The surface this nanobody covers has two parts: an exposed β-strand, and a neighbouring helix whose hydrophobic face is flanked by glutamates. It belongs to a bacterial protein containing a HicB-like antitoxin domain.

Target sequence: MSQKQQFTAIIEREGDGYVSLCPQLDIASQGNTVEEAKNNLIEALELFFEVTDPTEVRSRLHSEVFVTNLEVIVG

Starting nanobody: EVQLVESGGGLVQPGRSLTLSCAASGFTGSIAIAGWYRQAPGKQRELVAAIDDERTNYADSVKGRFTISRDNAKNSIYLQMNSLRPEDTALYYCAALIDEGRLNLYWGQGTQVTVSS

Here is the predicted structure of the unmutated complex.
């Protein structure tokens, strides 16, 4: 039985394409559009869960991820 | 640059066998997890088989007929396909999560398998 879980995707432009990152598991992918990069990351996560031992999932999982803003003085 | 190159596809009669190969190159880390996917015309791409170091998993439609394996020395992933059926006709893709500090997913371009009389 499959179940749905929520994960964070951070997507950024790199050159003419996009890179996607799931910070909870440190898994990444890419695509030519934002939607493609997101979908490819979903497939990466699903492949990971297809065979990965539950103990390894727990050791890799960063269950607390915070996204915030910083103000920095630059030259 | 990371490349996954599939080979071994072709036209075969029902009931016959094929072995697909996927050679991965262009990285310094290791293949953590690999899979074979397929996409038939007009259908969504589906996972056929997946492998990590020791564990495997298969789609119900191929269980008992297909076997995924890997050769870490050659950075190669294989799919042995036995008792092929017309329904197995598809473009077959290799995919791999490669450990380069974090796991990164890469795809091959695909190899065609056609099962027909």
């Amino acid at each position: 039985m499959s179940q749905k879980q929520q994960f964070t995707a951070i997507i950024e432009r790199e050159g003419d394409g996009y890179v996607s990152l799931c910070p909870q598991l440190d898994i990444a992918s890419q695509g030519n559009t934002v939607e493609e990069a997101k979908n490819n990351l979903i497939e990466a996560l699903e492949l990971f869960f297809e065979v990965t031992d539950p103990t390894e999932v727990r050791s890799r999982l960063h269950s607390e991820v915070f996204v915030t803003n910083l103000e920095v003085i630059v030259g | 640059e990371v490349q996954l190159v599939e080979s071994g596809g072709g036209l075969v009669q029902p009931g016959r066998s094929l072995t697909l190969s996927c050679a991965a190159s262009g990285f310094t880390g290791s293949i953590a997890i690999a899979g074979w996917y397929r996409q038939a015309p007009g259908k969504q791409r589906e996972l056929v088989a997946a492998i990590d170091d020791e564990r495997t998993n298969y789609a119900d439609s191929v269980k008992g007929r297909f076997t995924i394996s890997r050769d870490n020395a050659k950075n190669s992933i294989y799919l042995q396909m036995n008792s092929l059926r017309p329904e197995d006709t598809a473009l077959y893709y290799c995919a791999a999560l490669i450990d380069e500090g974090r796991l990164n997913l890469y795809w091959g371009q695909g190899t065609q398998v056609t099962v027909s009389s």

Every structure and effect described here comes from computational prediction of the interface, not from measurement. Residues are numbered sequentially along each chain, without an antibody numbering scheme.

At the start, the binder's CDR3 pairs backbone to backbone with the target strand at D26 and A28. Binder residues I33 and L97 cover the target helix around L47 and F48, CDR2 meets its end at E50 and V51, and the framework reaches target E43.

## Round 1: I33V

Binding under I33V is predicted to be preserved. In CDR1, isoleucine rests against target L47, F48 and V51. The shorter valine gives up F48 at no apparent cost, but with nothing gained, the starting sequence remains the working design.

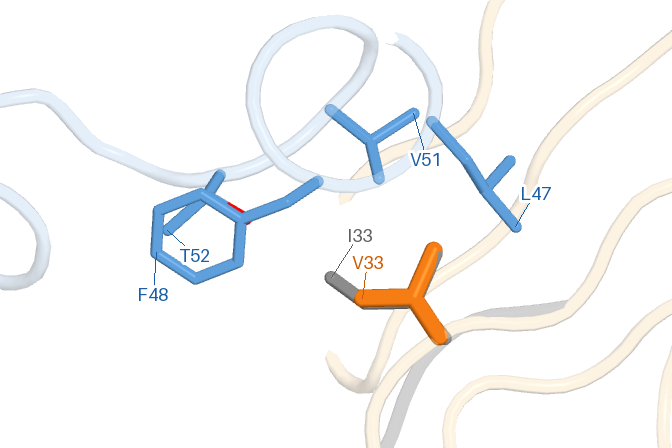
I33V, with the old side chain in gray, the new one in orange, and target L47, F48, V51 and T52 in blue. Dashes in these pictures mark polar contacts in a single prediction; the text follows the consensus of the predictions, so the two can differ.

## Round 2: N57E

The N57E variant looks like neither a better nor a worse binder in the model. This CDR2 asparagine hydrogen-bonds to the backbone and side chain of target E50. Glutamate loses those bonds and brings like charges together, which added contact with target V51 may offset. N57 stays.

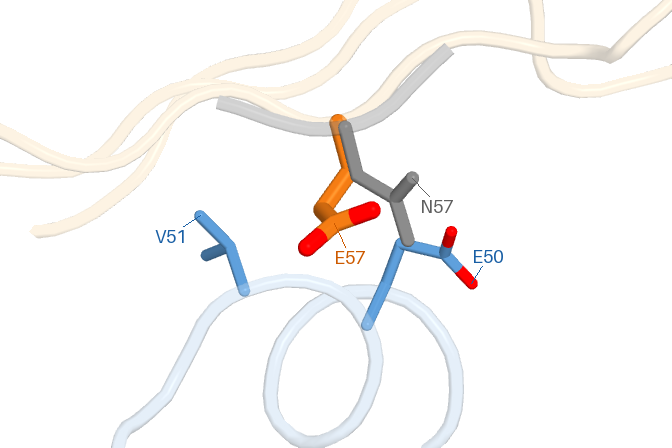
N57E beside target E50 and V51.

## Round 3: T56V+R102K

The T56V+R102K variant is expected to bind on par with the working design. Binder position 56 only grazes target V51 either way. In CDR3, lysine keeps the arginine's contacts with target L21 and D26 but drops the salt bridge to D26, suggesting that the bridge is dispensable here. Neither mutation is kept.

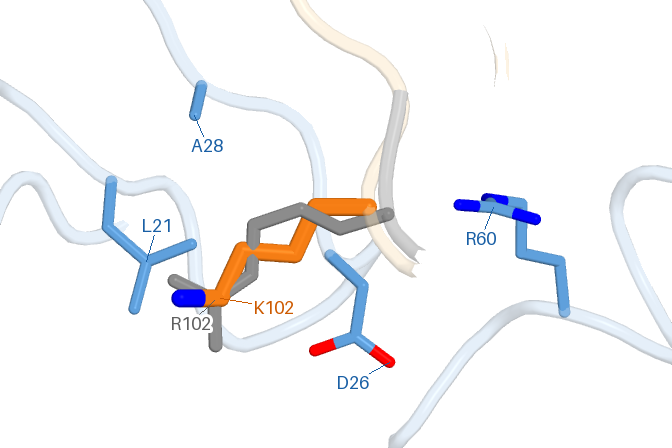
R102K with target L21, D26, A28 and R60.

## Round 4: N104T

The N104T variant gains predicted affinity. The CDR3 asparagine hardly reaches target A28, whereas threonine settles against it, although binder L97 loses touch with target A44. Threonine's β-branched side chain favors extended backbones, so it may also steady the strand pairing. N104T joins the working design.

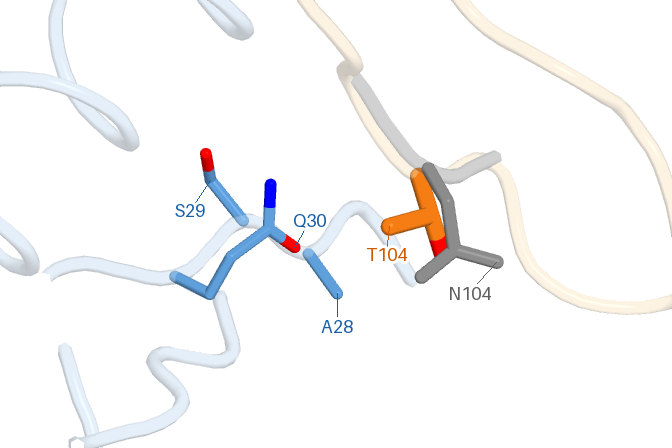
N104T next to target A28, S29 and Q30.

## Round 5: L97Y

Modelled binding is severely impaired under L97Y. The CDR3 leucine lies against target L47 and F48, and with tyrosine the prediction finds no reliable placement. That leaves no new contacts to interpret, though a bulky ring with a polar tip plausibly fits this hydrophobic patch poorly. L97 stays.

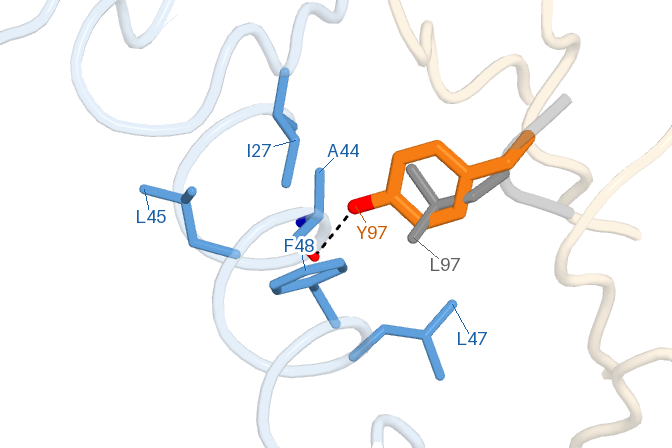
L97Y among target I27, A44, L47 and F48.

## Round 6: T104S

The T104S variant looks like a worse binder than the working design in the prediction. Serine keeps threonine's hydroxyl but lacks its methyl group, and the contact with target A28 fades. Since asparagine also made little contact there, the branched shape is probably what helps. T104 is retained.

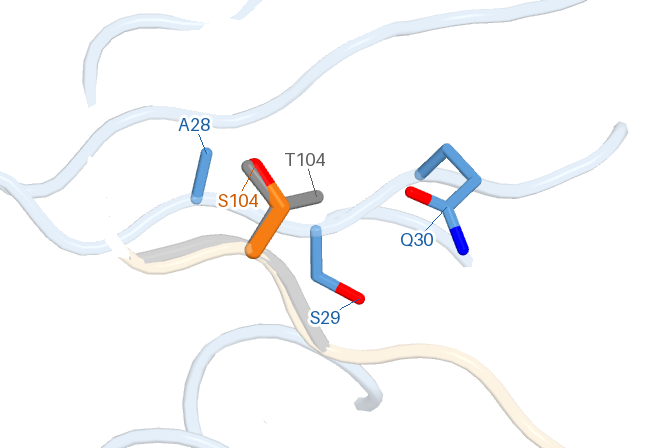
T104S alongside target A28, S29 and Q30.

## Round 7: L103M

The L103M variant is expected to bind about as well as the working design. Methionine maintains this CDR3 position's backbone hydrogen bonds with target D26 and A28 and still touches F48 and R60, losing only I27. Those bonds need no particular side chain, which may explain the tolerance. Leucine remains.

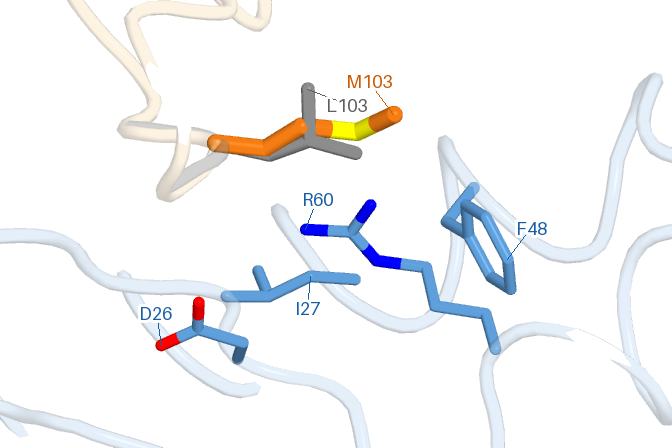
L103M with target D26, I27, F48 and R60.

## Round 8: R55A

The R55A variant keeps its computed affinity. In the working design, this CDR2 arginine hydrogen-bonds to the target's V51 backbone, leans on D53 and forms a salt bridge with E56. Alanine gives all that up and merely brushes V51. Perhaps ordering and desolvating a flexible arginine costs as much as its contacts return. The mutation is not adopted.

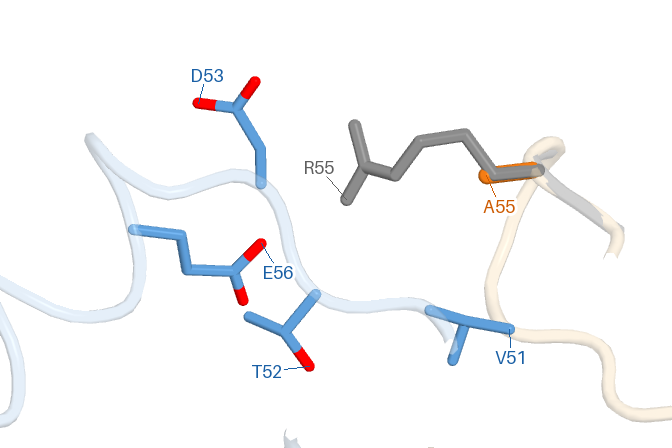
R55A near target V51, T52, D53 and E56.

## Round 9: N57F+L103I

Binding is predicted to be impaired under N57F+L103I. Phenylalanine still touches target E50 but cannot supply the asparagine's hydrogen bonds, while isoleucine keeps the strand pairing and loses target F48. Other contacts shift too: binder R45 loses its salt bridge to target E43, and the binder's G101 backbone gains a hydrogen bond to target R60. Either mutation could be responsible, and both are dropped.

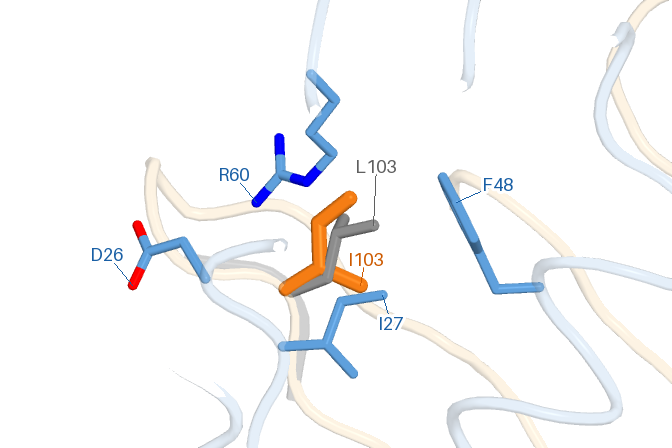
L103I among target D26, I27, F48 and R60.

## Round 10: G35H

The G35H variant is modelled as a far worse binder. This CDR1 glycine sits just within reach of target L47, and histidine leaves the binding arrangement uncertain. A likely reading is that the absence of a side chain makes room for the target helix. G35 stays.

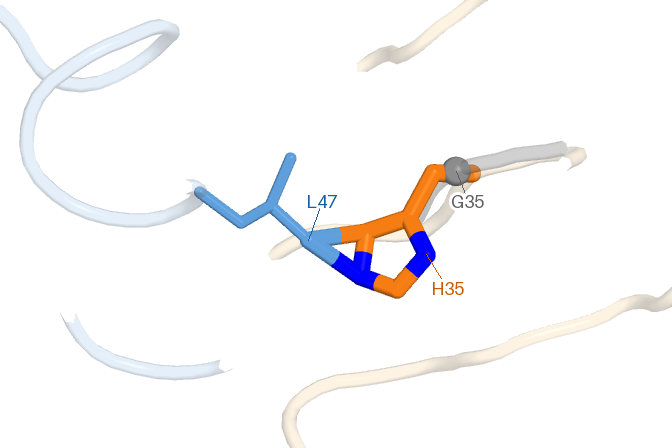
G35H opposite target L47.

## Round 11: R55H+N57S

The R55H+N57S variant is expected to bind more strongly than the working design. Histidine holds on to the target's V51 backbone and D53, without the salt bridge to E56. Serine still hydrogen-bonds to the side chain of target E50, though no longer to its backbone. The contacts alone do not explain the gain, and neither mutation can be credited separately. Both enter the working design.

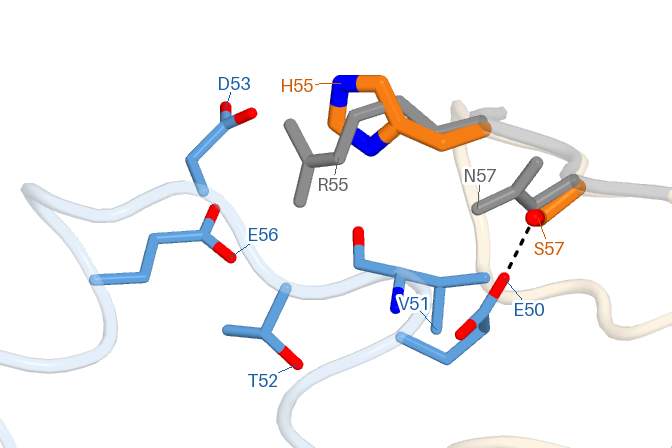
R55H+N57S with target E50, V51, D53 and E56.

## Round 12: I33L+A50Y

The I33L+A50Y variant suffers a large loss of predicted affinity. Leucine at 33 no longer reaches target F48, and tyrosine presses on target V51 where the CDR2 alanine only skimmed the helix. Binder L47 also parts from target E50, and binder D52 from target V51. Because I33V lost F48 harmlessly, crowding by tyrosine is a reasonable but unproven suspect. The pair is discarded.

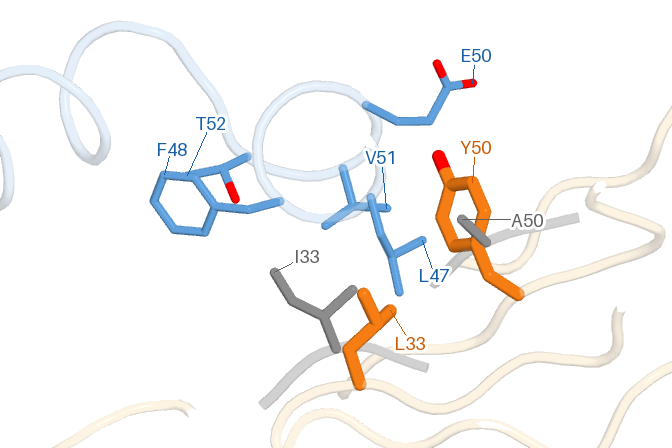
I33L+A50Y facing target L47, F48, E50 and V51.

## Round 13: R102H

Computed binding is impaired under R102H. Arginine lies across target L21, D26 and A28. Histidine loses A28 and trades the D26 salt bridge for a hydrogen bond, while binder L105 and Y106 lose contacts with target S29 and Q30, respectively. Lysine was tolerated without the bridge in round 3, so length or positive charge may matter more than the bridge itself. R102 remains.

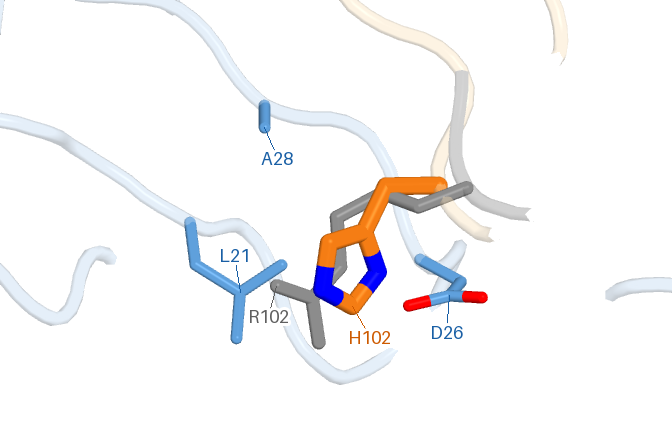
R102H beside target L21, D26 and A28.

## Round 14: H55S

The H55S variant looks no better and no worse in the model. Serine surrenders the hydrogen bond to the target's V51 backbone and the contact with D53. As with alanine earlier, these interactions seem to contribute little on balance. The working design keeps H55.

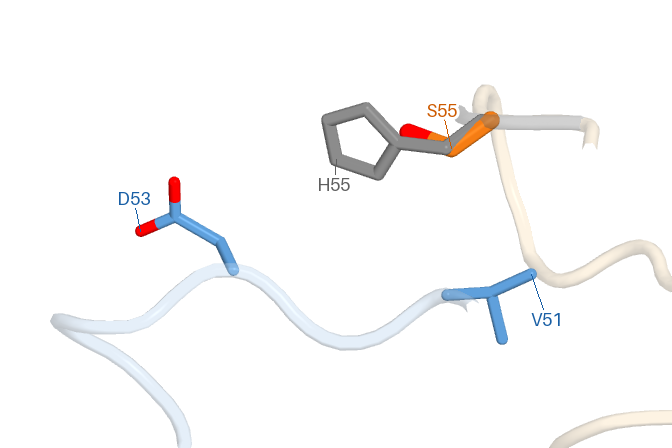
H55S near target V51 and D53.

## Round 15: D52I

The D52I variant is expected to bind more weakly than the working design. Isoleucine preserves this CDR2 position's contact with target V51 and removes a negative charge near target E56. However, binder H55 loses its hydrogen bond to the V51 backbone. That bond was expendable in round 14, so its loss may signal a wider change in a loop that aspartate helps shape. D52 stays.

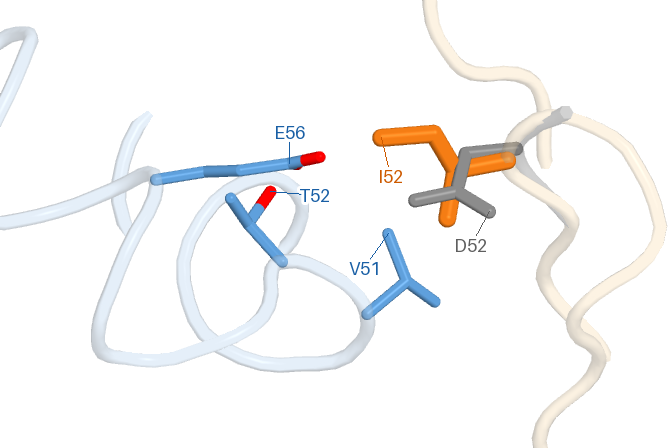
D52I with target V51, T52 and E56.

## Round 16: L105F

The L105F variant gains modelled affinity. This CDR3 position keeps its backbone hydrogen bonds to target A28, S29 and Q30, while the ring extends its coverage of the helix from E43 and A44 to N40 and L47 as well. Target E43 exchanges its salt bridge with binder R45 for a hydrogen bond with binder Y37. Fuller packing against the helix probably explains the gain, and L105F is carried forward.

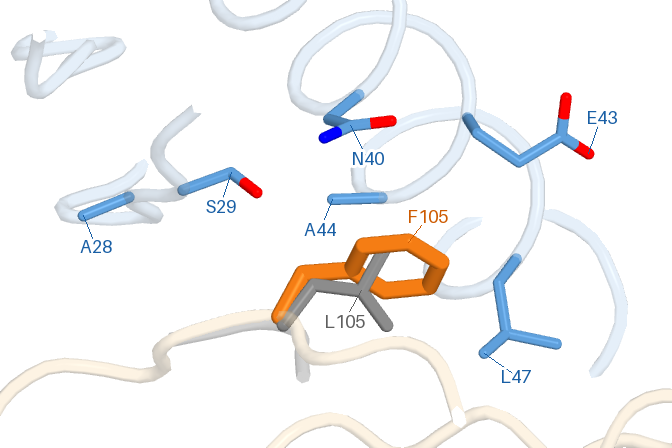
L105F among target A28, N40, E43, A44 and L47.

## Round 17: D52Y+L97F

Binding under D52Y+L97F is predicted to suffer. Both rings add contacts: tyrosine reaches target T52 and hydrogen-bonds to E56, and phenylalanine spreads from target F48 to I27, A44 and L47. Yet binder Y37 loses target E43, and binder L47 loses target E50. The extra bulk may displace the framework, though the two effects cannot be separated. Neither mutation is kept.

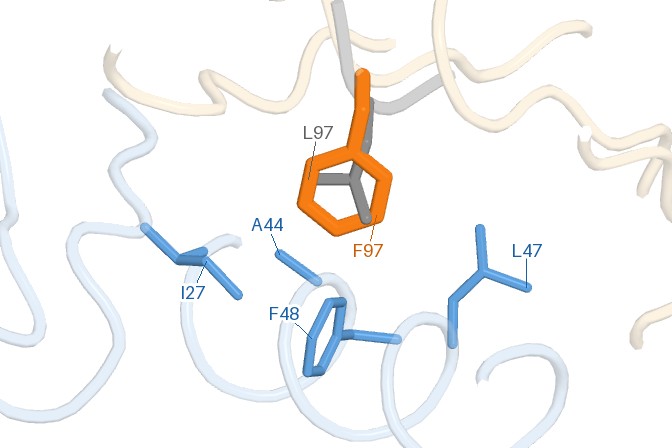
L97F against target I27, A44, L47 and F48.

## Round 18: L103Y

The L103Y variant is expected to match the working design in binding. Tyrosine reproduces leucine's backbone bonds with target D26 and A28 and its contacts with I27, F48 and R60. There appears to be room for a ring but no reward for it, so L103 stays.

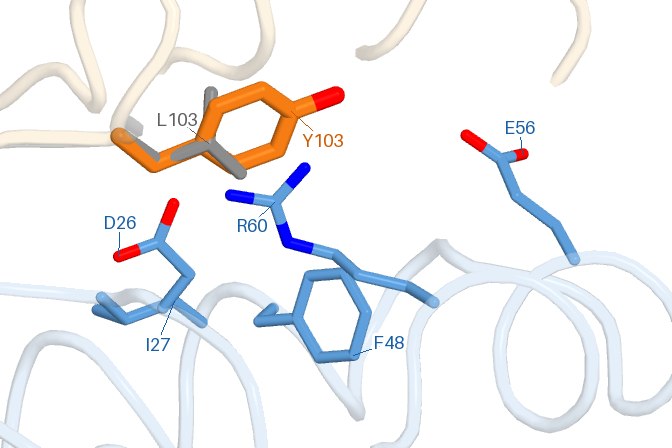
L103Y with target D26, I27, F48 and R60.

## What the target wants

The best design overall is R55H+N57S+N104T+L105F, predicted to bind far better than the starting nanobody, with a confidently modelled interface.

Final sequence: EVQLVESGGGLVQPGRSLTLSCAASGFTGSIAIAGWYRQAPGKQRELVAAIDDEHTSYADSVKGRFTISRDNAKNSIYLQMNSLRPEDTALYYCAALIDEGRLTFYWGQGTQVTVSS

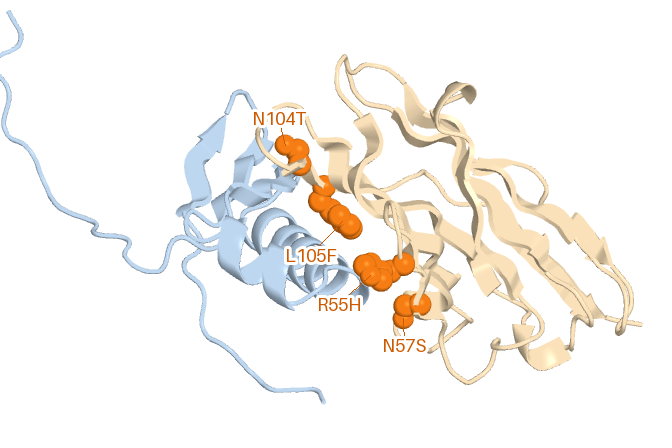
The final complex, with the target in pale blue, the binder in pale orange and the mutated side chains as orange spheres.

The predictions favor a CDR3 that pairs with the target's D26 to Q30 strand through the backbone of binder positions 103 and 105. Along that stretch, they prefer a long, positive side chain at 102 near target D26, threonine at 104 against target A28, and phenylalanine at 105 against the helix. Position 103 accepts leucine, methionine or tyrosine.

Over the target's L47, F48 and V51, they favor moderate aliphatic side chains: isoleucine or valine at binder position 33 and leucine at 97. The binder's Y37 and W107 hold the helix around target E43. In CDR2, the preferred combination is D52 with H55 and S57, although position 55 tolerates small residues too.

The changes to avoid are histidine at 102, serine at 104, isoleucine at 52 and, above all, rings in place of binder G35, L97 or probably A50, bearing in mind that A50Y and L97F appear only alongside other mutations. More contacts do not reliably mean better predicted binding on this surface, and added bulk pays off clearly only at 105.